# Side-chain swaps in a nanobody against a Nocardioides anti-sigma factor antagonist

The starting design is a 119-residue nanobody modelled against a largely helical face of its target, an anti-sigma factor antagonist from Nocardioides. All structures and binding outcomes here are computed, and none has been tested by experiment.

Target sequence: MYAENDLLDIAVTDHGDQTLVTLRGELDLATQGTFRTQVIDLLVSGSNRLVIDLSELDFLDSTGLGALIGIRRRAHALQGSMTLVCPTHAVMELFSIAGLEKVFDIRPSLDVALDSGVPQA

Starting nanobody: QVQLQESGGGLVQAGGSLRLSCAASGSTLSNYIWGWYRQAPGKLRELVAAINPGDTTIYADSVKGRFTISRDNAKNTVYLQMNSLKAEDTAVYYCNAFEVLEGEAYAYWGQGTQVTVSS

In silico complex, binder last:
């Protein structure tokens, strides 16, 4: 049904001391709770260098934006980071009107975001 | 409890104009970012226009030069003036208002109003 919310798909992949979180679908009121829970669990378990790939996120609204801000705040409190990768044009415009493009660490590709650290065995 | 109510939708001939309104009740939203989104049958919802408390505006490329977002804080209302309407502007138009504070977002959505552009 066109009016039904699509599910948010969250894929988590380890890349050394960085954790890649790939989002597909919609991050909004209906899905932000699942997103928060899963990513907070990562942070609490020690995965505090987050890289969130937004390239396949089809829709982001103000509630989803709040979830991203909350995760960033929590990561920084744990001496970690949150890097956003490849947001769509529509998502970037939402960041801009909300004054968040200067707040978020936004990178154009995974190559730039994932290879900035020192390799660890 | 805050509610957003859109009005002004309807059937219009191509090349015509409509003015959508979205009025908030239950609280003043003067410090919020207001937006209009639309969703056509079989397509994803897309942002059409937004305006922030500082009166900075953004528009989807497909509507630039034809649509104008504005607001009236005294009436707690946002408007979308739609000129030179095209068939591809046919959609349900949704009003949104949101504020982001310290990792929390408070957002309100209207129920939507149909705009149909006929040739």
């Amino acid at each position: 049904m066109y009016a039904e919310n699509d599910l948010l798909d969250i894929a988590v992949t380890d890349h050394g001391d960085q954790t890649l979180v790939t989002l597909r679908g919609e991050l909004d009121l209906a899905t932000q709770g699942t997103f928060r829970t899963q990513v907070i669990d990562l942070l609490v378990s020690g995965s505090n260098r987050l890289v969130i790939d937004l390239s396949e996120l089809d829709f982001l609204d103000s509630t989803g934006l709040g979830a991203l801000i909350g995760i960033r705040r929590r990561a920084h409190a744990l001496q970690g980071s949150m890097t956003l990768v490849c947001p769509t044009h529509a998502v970037m415009e939402l960041f801009s009107i909300a004054g968040l493009e200067k707040v978020f660490d936004i990178r154009p590709s995974l190559d730039v975001a994932l290879d900035s650290g020192v390799p660890q065995a | 409890q805050v509610q957003l109510q859109e009005s002004g939708g309807g059937l219009v001939q191509a090349g015509g104009s409509l003015r959508l309104s979205c009025a908030a009740s239950g609280s003043t939203l003067s410090n919020y970012i207001w937006g209009w989104y639309r969703q056509a049958p079989g397509k994803l919802r897309e942002l059409v226009a937004a305006i922030n408390p500082g009166d900075t505006t953004i528009y989807a490329d497909s509507v630039k030069g034809r649509f104008t977002i504005s607001r009236d804080n005294a009436k707690n209302t946002v408007y979308l003036q739609m000129n030179s309407l095209k068939a591809e502007d046919t959609a349900v138009y949704y009003c949104n208002a949101f504020e982001v504070l310290e990792g929390e977002a408070y957002a309100y959505w209207g129920q939507g109003t149909q705009v149909t552009v006929s040739s």

Numbering runs sequentially along each chain and follows no antibody scheme. In the nanobody's CDR1, I33 rests on target A98. In CDR2, N52 lies against target I97 and hydrogen-bonds to its backbone, while I58 covers target E93 and I97. In CDR3, F98 sits among target S62, L65 and A98, V100 meets target I69, and the E102 backbone hydrogen-bonds to target R73. Framework Y37 leans on target F59.

## G103P

Replacing G103 in CDR3 with proline is predicted to weaken binding. The glycine only grazes target I69 and G70, whereas the proline lies against target R73 and forms a backbone hydrogen bond with target G70. Binder E104 gains a salt bridge to target R36, and binder V100 shifts from target I69 to A98. Proline's rigidity may force a less favorable loop arrangement, and the starting design remains the running best.

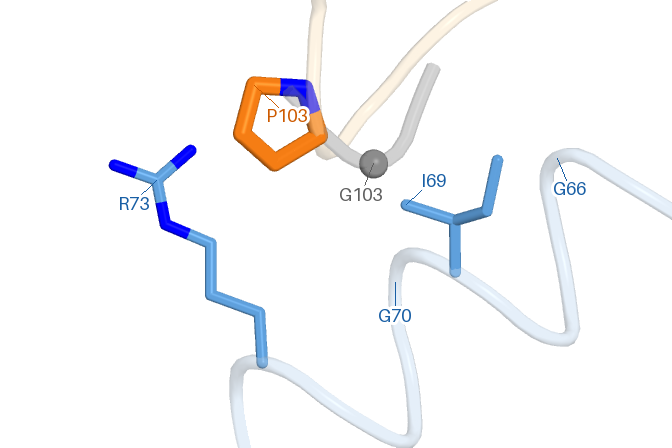
G103P beside target G66, I69, G70 and R73, with the old side chain gray, the new one orange and target residues blue. Only one of the repeated predictions is pictured each time, with dashes for its possible hydrogen bonds; the text counts only contacts that most of the models share.

## G103I

Isoleucine at the same position also lowers predicted binding. It exchanges glycine's faint contact with target I69 and G70 for a faint one with target R73. The branched side chain probably restricts the loop while burying little surface in return.

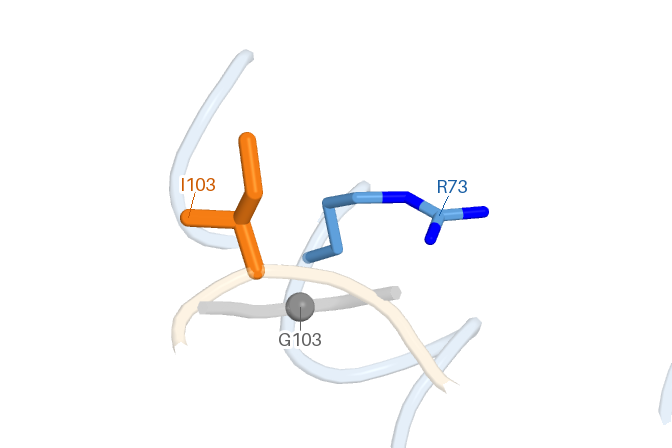
G103I near target R73, with the old binder laid onto the new pose.

## T56S and V100I

Together, T56S in CDR2 and V100I in CDR3 are predicted to strengthen binding. Residue 56 just brushes target I97 as either threonine or serine. Isoleucine at 100 keeps valine's contact with target I69 and also reaches target L100. Fuller hydrophobic packing is a plausible cause, although this design does not separate the two swaps. Both enter the running best.

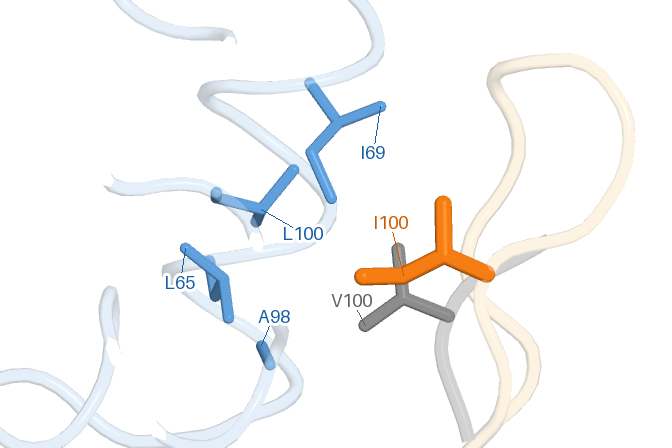
V100I among target L65, I69, A98 and L100.

## G103S

The G103S swap leaves predicted binding about the same. Where glycine skims target I69, G70 and R73, serine settles against R73, but binder E102 loses its backbone hydrogen bond to that arginine. The gain and loss may cancel. Position 103 appears to tolerate a small, flexible residue better than proline or isoleucine, and glycine stays.

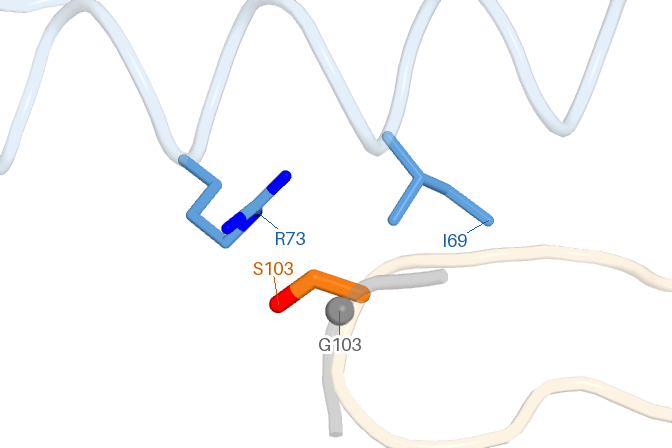
G103S beside target I69 and R73.

## I100A

Shortening I100 to alanine is predicted to weaken binding. Isoleucine fits against target I69 and L100, while alanine hardly reaches I69, and binder F98 also loses contact with target A98. A new hydrogen bond from binder Y37 to the target S62 backbone and new packing of binder A105 on target G66 apparently cannot replace the lost hydrophobic contact.

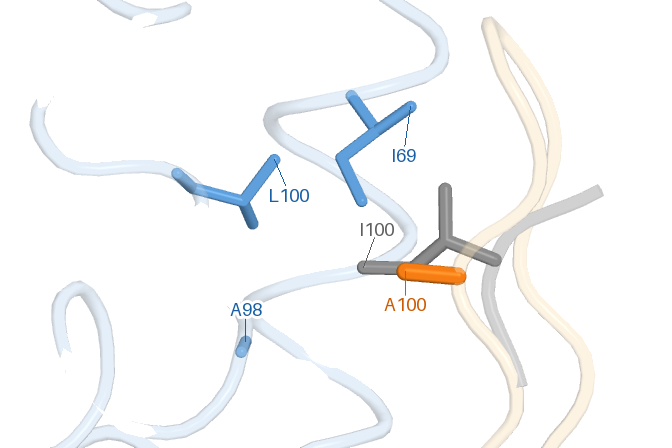
I100A with target I69, A98 and L100.

## A50V and E104N

The design combining A50V in CDR2 with E104N in CDR3 is expected to bind less well than the running best. Residue 50 contacts target I97 in both forms. At 104, glutamate's salt bridge and packing with target R73 give way to a neutral hydrogen bond. Losing the charge pair is a reasonable explanation, but crowding by the valine cannot be excluded.

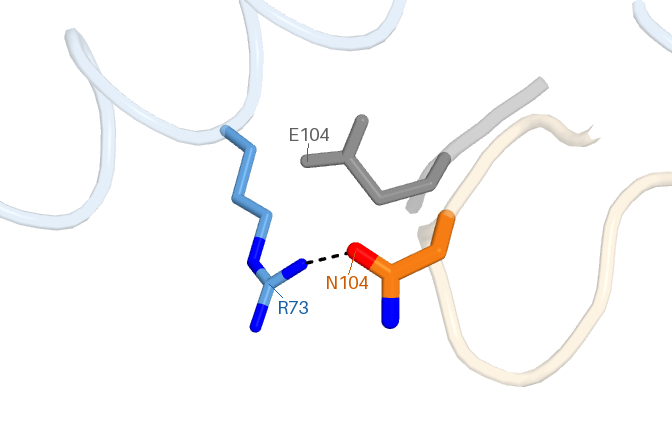
E104N beside target R73.

## I33G

Swapping I33 in CDR1 for glycine is predicted to weaken binding sharply. In the running best, the isoleucine lies across target I97 and A98. The glycine design cannot be placed reliably on the target, so its contacts are unknown. The result suggests that this side chain is a hydrophobic anchor, though glycine could also loosen the nanobody's own backbone.

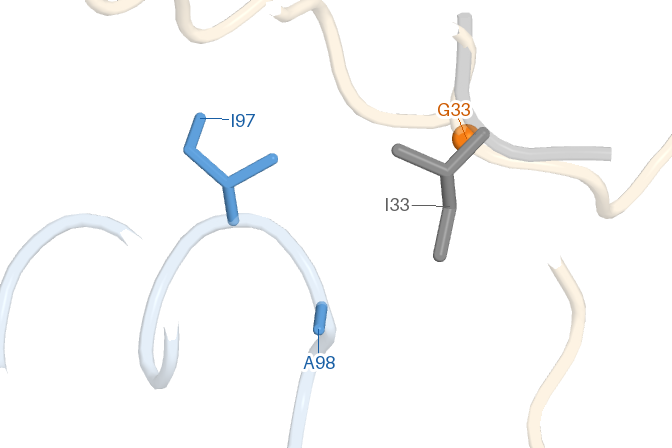
I33G with target I97 and A98.

## D55L

With D55L in CDR2, predicted binding is essentially unchanged. Neither aspartate nor leucine makes lasting contact with the target, so the added hydrophobic surface presumably has nothing to bury against. The swap is not kept.

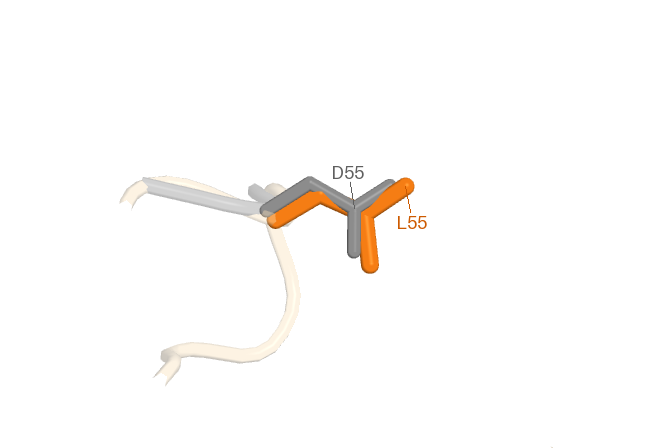
D55L, with no target residue close enough to draw.

## N52I and I58R

Pairing N52I with I58R in CDR2 reduces predicted binding. Both new side chains still touch target I97. However, isoleucine at 52 cannot make asparagine's hydrogen bond to the target I97 backbone, and arginine at 58 loses the contact with target E93, forming no salt bridge despite the opposite charges. Either loss could contribute.

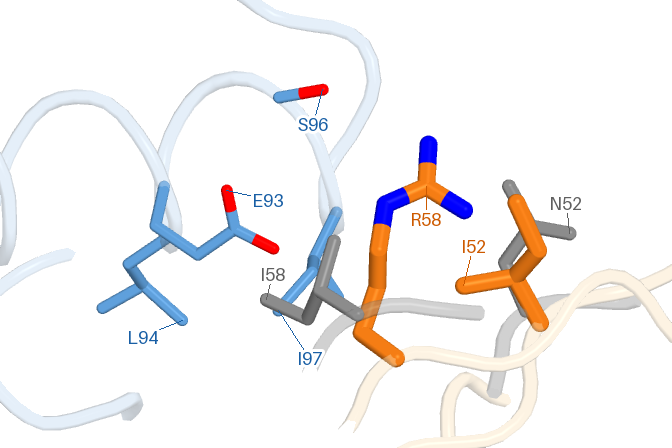
N52I and I58R near target E93, L94, S96 and I97.

## T28I and I100V

Introducing T28I in CDR1 alongside the reversion I100V has little effect on predicted binding. Residue 28 has no stable target contact before or after. Valine at 100 keeps target I69 but gives up target L100, while binder A105 and A107 gain contacts with target G66 and S62, respectively. These may compensate, and the result cautions against crediting the earlier gain to V100I alone. The running best retains T28 and I100.

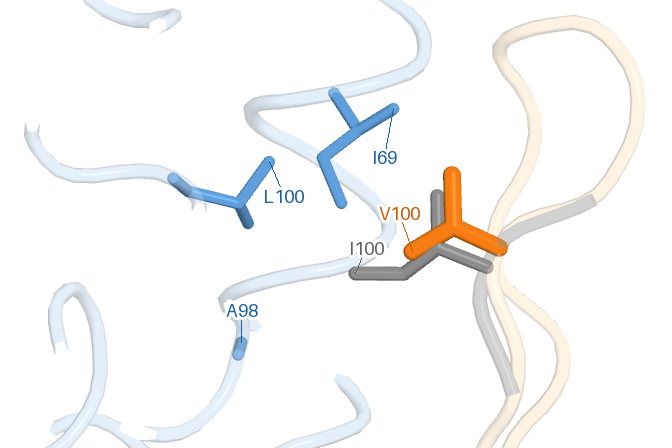
I100V with target I69, A98 and L100.

## N52E and F98G

A design carrying N52E in CDR2 and F98G in CDR3 is predicted to bind far more weakly. Beforehand, N52 hydrogen-bonds to the target I97 backbone and the F98 ring spans target S62, L65 and A98. Afterwards, no dependable bound arrangement emerges. Removing the ring probably leaves a cavity, and glutamate may suit the backbone contact poorly, but their shares cannot be separated.

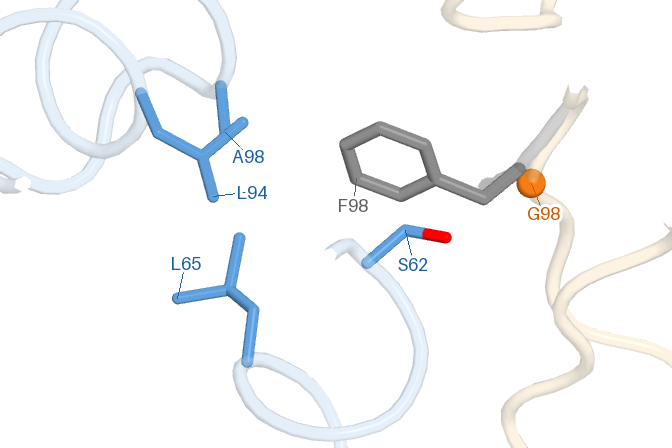
F98G among target S62, L65, L94 and A98, with the variant laid onto the earlier design's pose.

## E104D

Predicted binding holds steady when E104 becomes aspartate. The shorter side chain loses glutamate's packing against target R73 but preserves the salt bridge. This suggests that charge matters more than length here, consistent with the earlier design containing E104N. Glutamate stays in the running best.

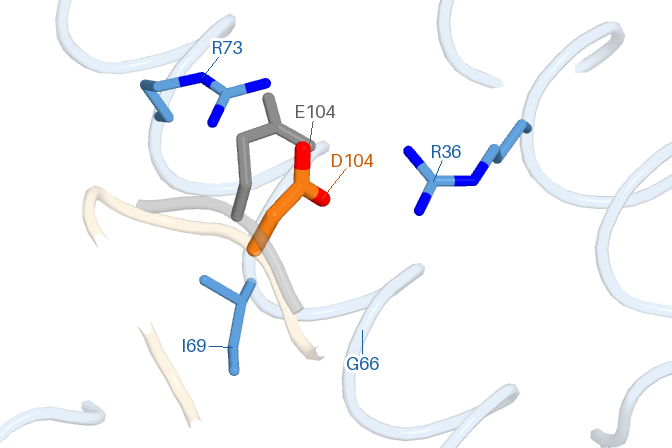
E104D near target R36, G66, I69 and R73.

## A107D

The CDR3 swap A107D is predicted to strengthen binding. Alanine makes only glancing contact with target S62 and T63. Aspartate fits against S62 and hydrogen-bonds to both of these target residues, including the T63 backbone. They lie at the start of a helix, where hydroxyls and exposed backbone amides are natural partners for a carboxylate, which likely explains the gain. This design becomes the running best.

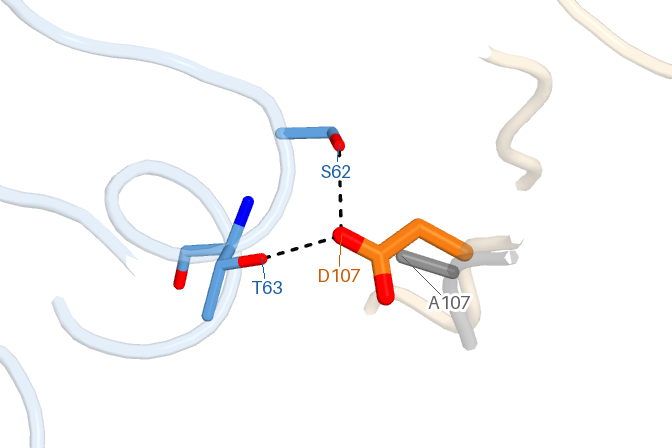
A107D beside target S62 and T63.

## A105V

Changing A105 in CDR3 to valine improves predicted binding. Alanine only skims target S62, G66 and I69, whereas valine sits against target S62, L65 and G66. Because target G66 has no side chain, it probably leaves a shallow hollow that valine can fill. Framework R45 also gains a salt bridge to target D28. The swap is carried forward.

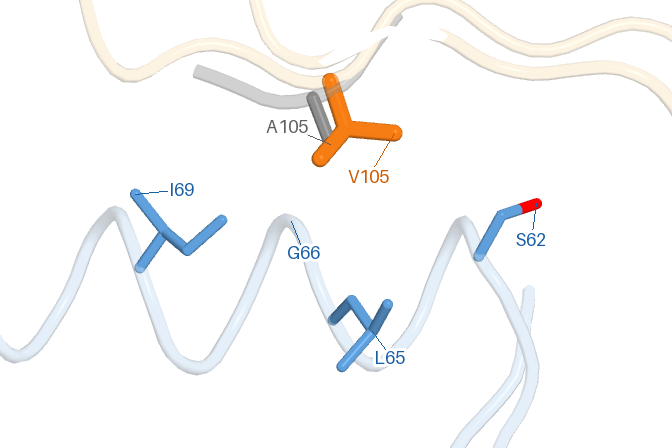
A105V among target S62, L65, G66 and I69.

## N96S and V105I

Combining N96S and V105I in CDR3 is predicted to weaken binding greatly. Serine at 96 loses asparagine's hydrogen bond to target S62, and isoleucine at 105 keeps target S62 and G66 but loses L65. In the framework, L44 parts from target D58, and R45 loses both its salt bridge to target D28 and its contact with target F59. Such scattered losses suggest that the nanobody shifts, though either swap could be responsible.

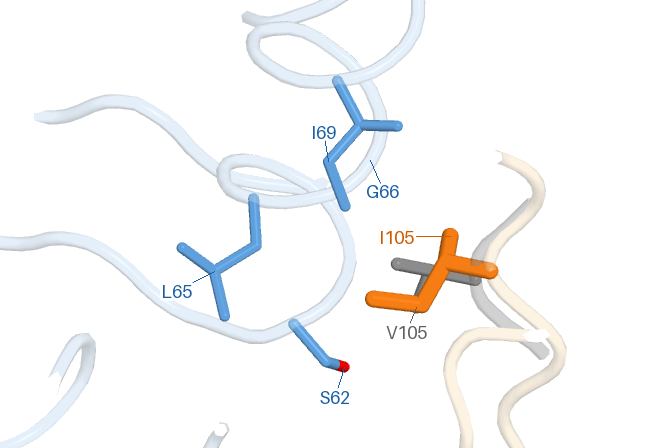
V105I among target S62, L65, G66 and I69.

## I58G and D107K

With I58G in CDR2 and D107K in CDR3, predicted binding falls steeply. Glycine retains little of isoleucine's contact with target E93 and I97. Lysine lies against target S62 and T63 without aspartate's hydrogen bonds, and binder R45 loses a salt bridge to target D61. A positive charge is generally ill suited to the start of a helix, but the lost packing at 58 may matter as much.

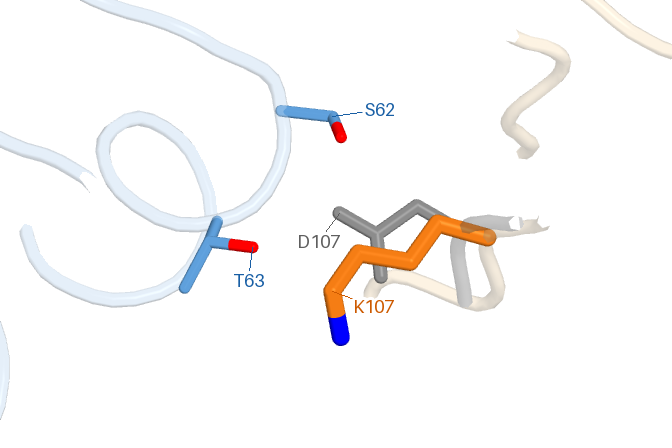
D107K beside target S62 and T63.

## L101A

Trimming L101 in CDR3 to alanine makes no appreciable difference to predicted binding. Neither side chain engages the target consistently, and binder F98 loses a contact with target L94 at no evident cost. The running best keeps its leucine.

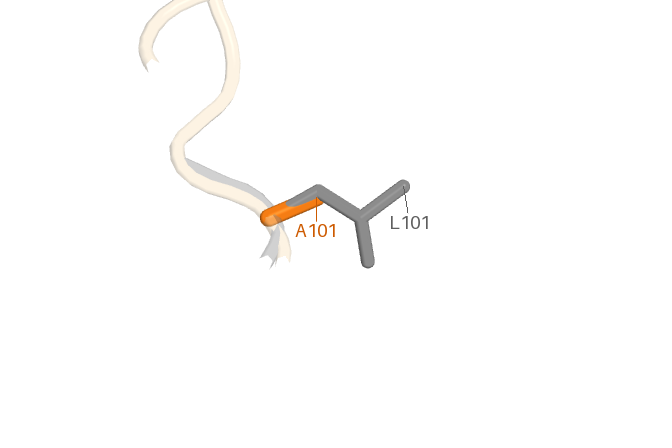
L101A, with no target residue near enough to show.

## The resulting design: T56S, V100I, A105V and A107D

The best design overall carries T56S, V100I, A105V and A107D. It is predicted to bind far more strongly than the starting nanobody, and its interface is modelled with confidence.

Final nanobody: QVQLQESGGGLVQAGGSLRLSCAASGSTLSNYIWGWYRQAPGKLRELVAAINPGDSTIYADSVKGRFTISRDNAKNTVYLQMNSLKAEDTAVYYCNAFEILEGEVYDYWGQGTQVTVSS

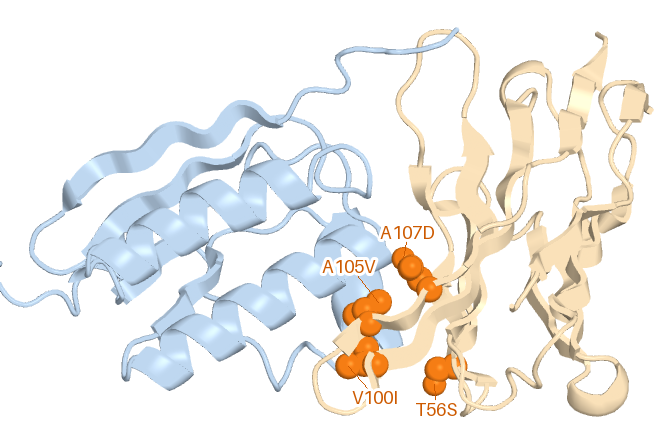
The whole final complex, with the target pale blue, the binder pale orange and side chains that differ from the start as orange spheres.

## What this target wants from a binder

The predictions favor hydrophobic cover over target L65, I69, I97, A98 and L100. The binder supplies it with isoleucine at 33, isoleucine or valine at 100, and valine at 105. Its aromatic F98 and aliphatic I58 also appear important, although each is changed only alongside another swap.

Around this core, the favored polar groups have specific partners: aspartate at binder 107 for target S62 and T63, and an acidic residue at 104 for target R73. Paired swaps also support keeping the hydrogen-bonding asparagines at 52 and 96. Framework Y37, L44, R45 and W109 meet the target's acidic loops, though no swap tests them directly.

The predictions disfavor stripping side chains from the core, placing proline or isoleucine at 103 and, less certainly, removing the negative charge at 104 or reversing it at 107. Swaps at binder 28, 55 and 101, which have no steady partner on the target, show no predicted benefit.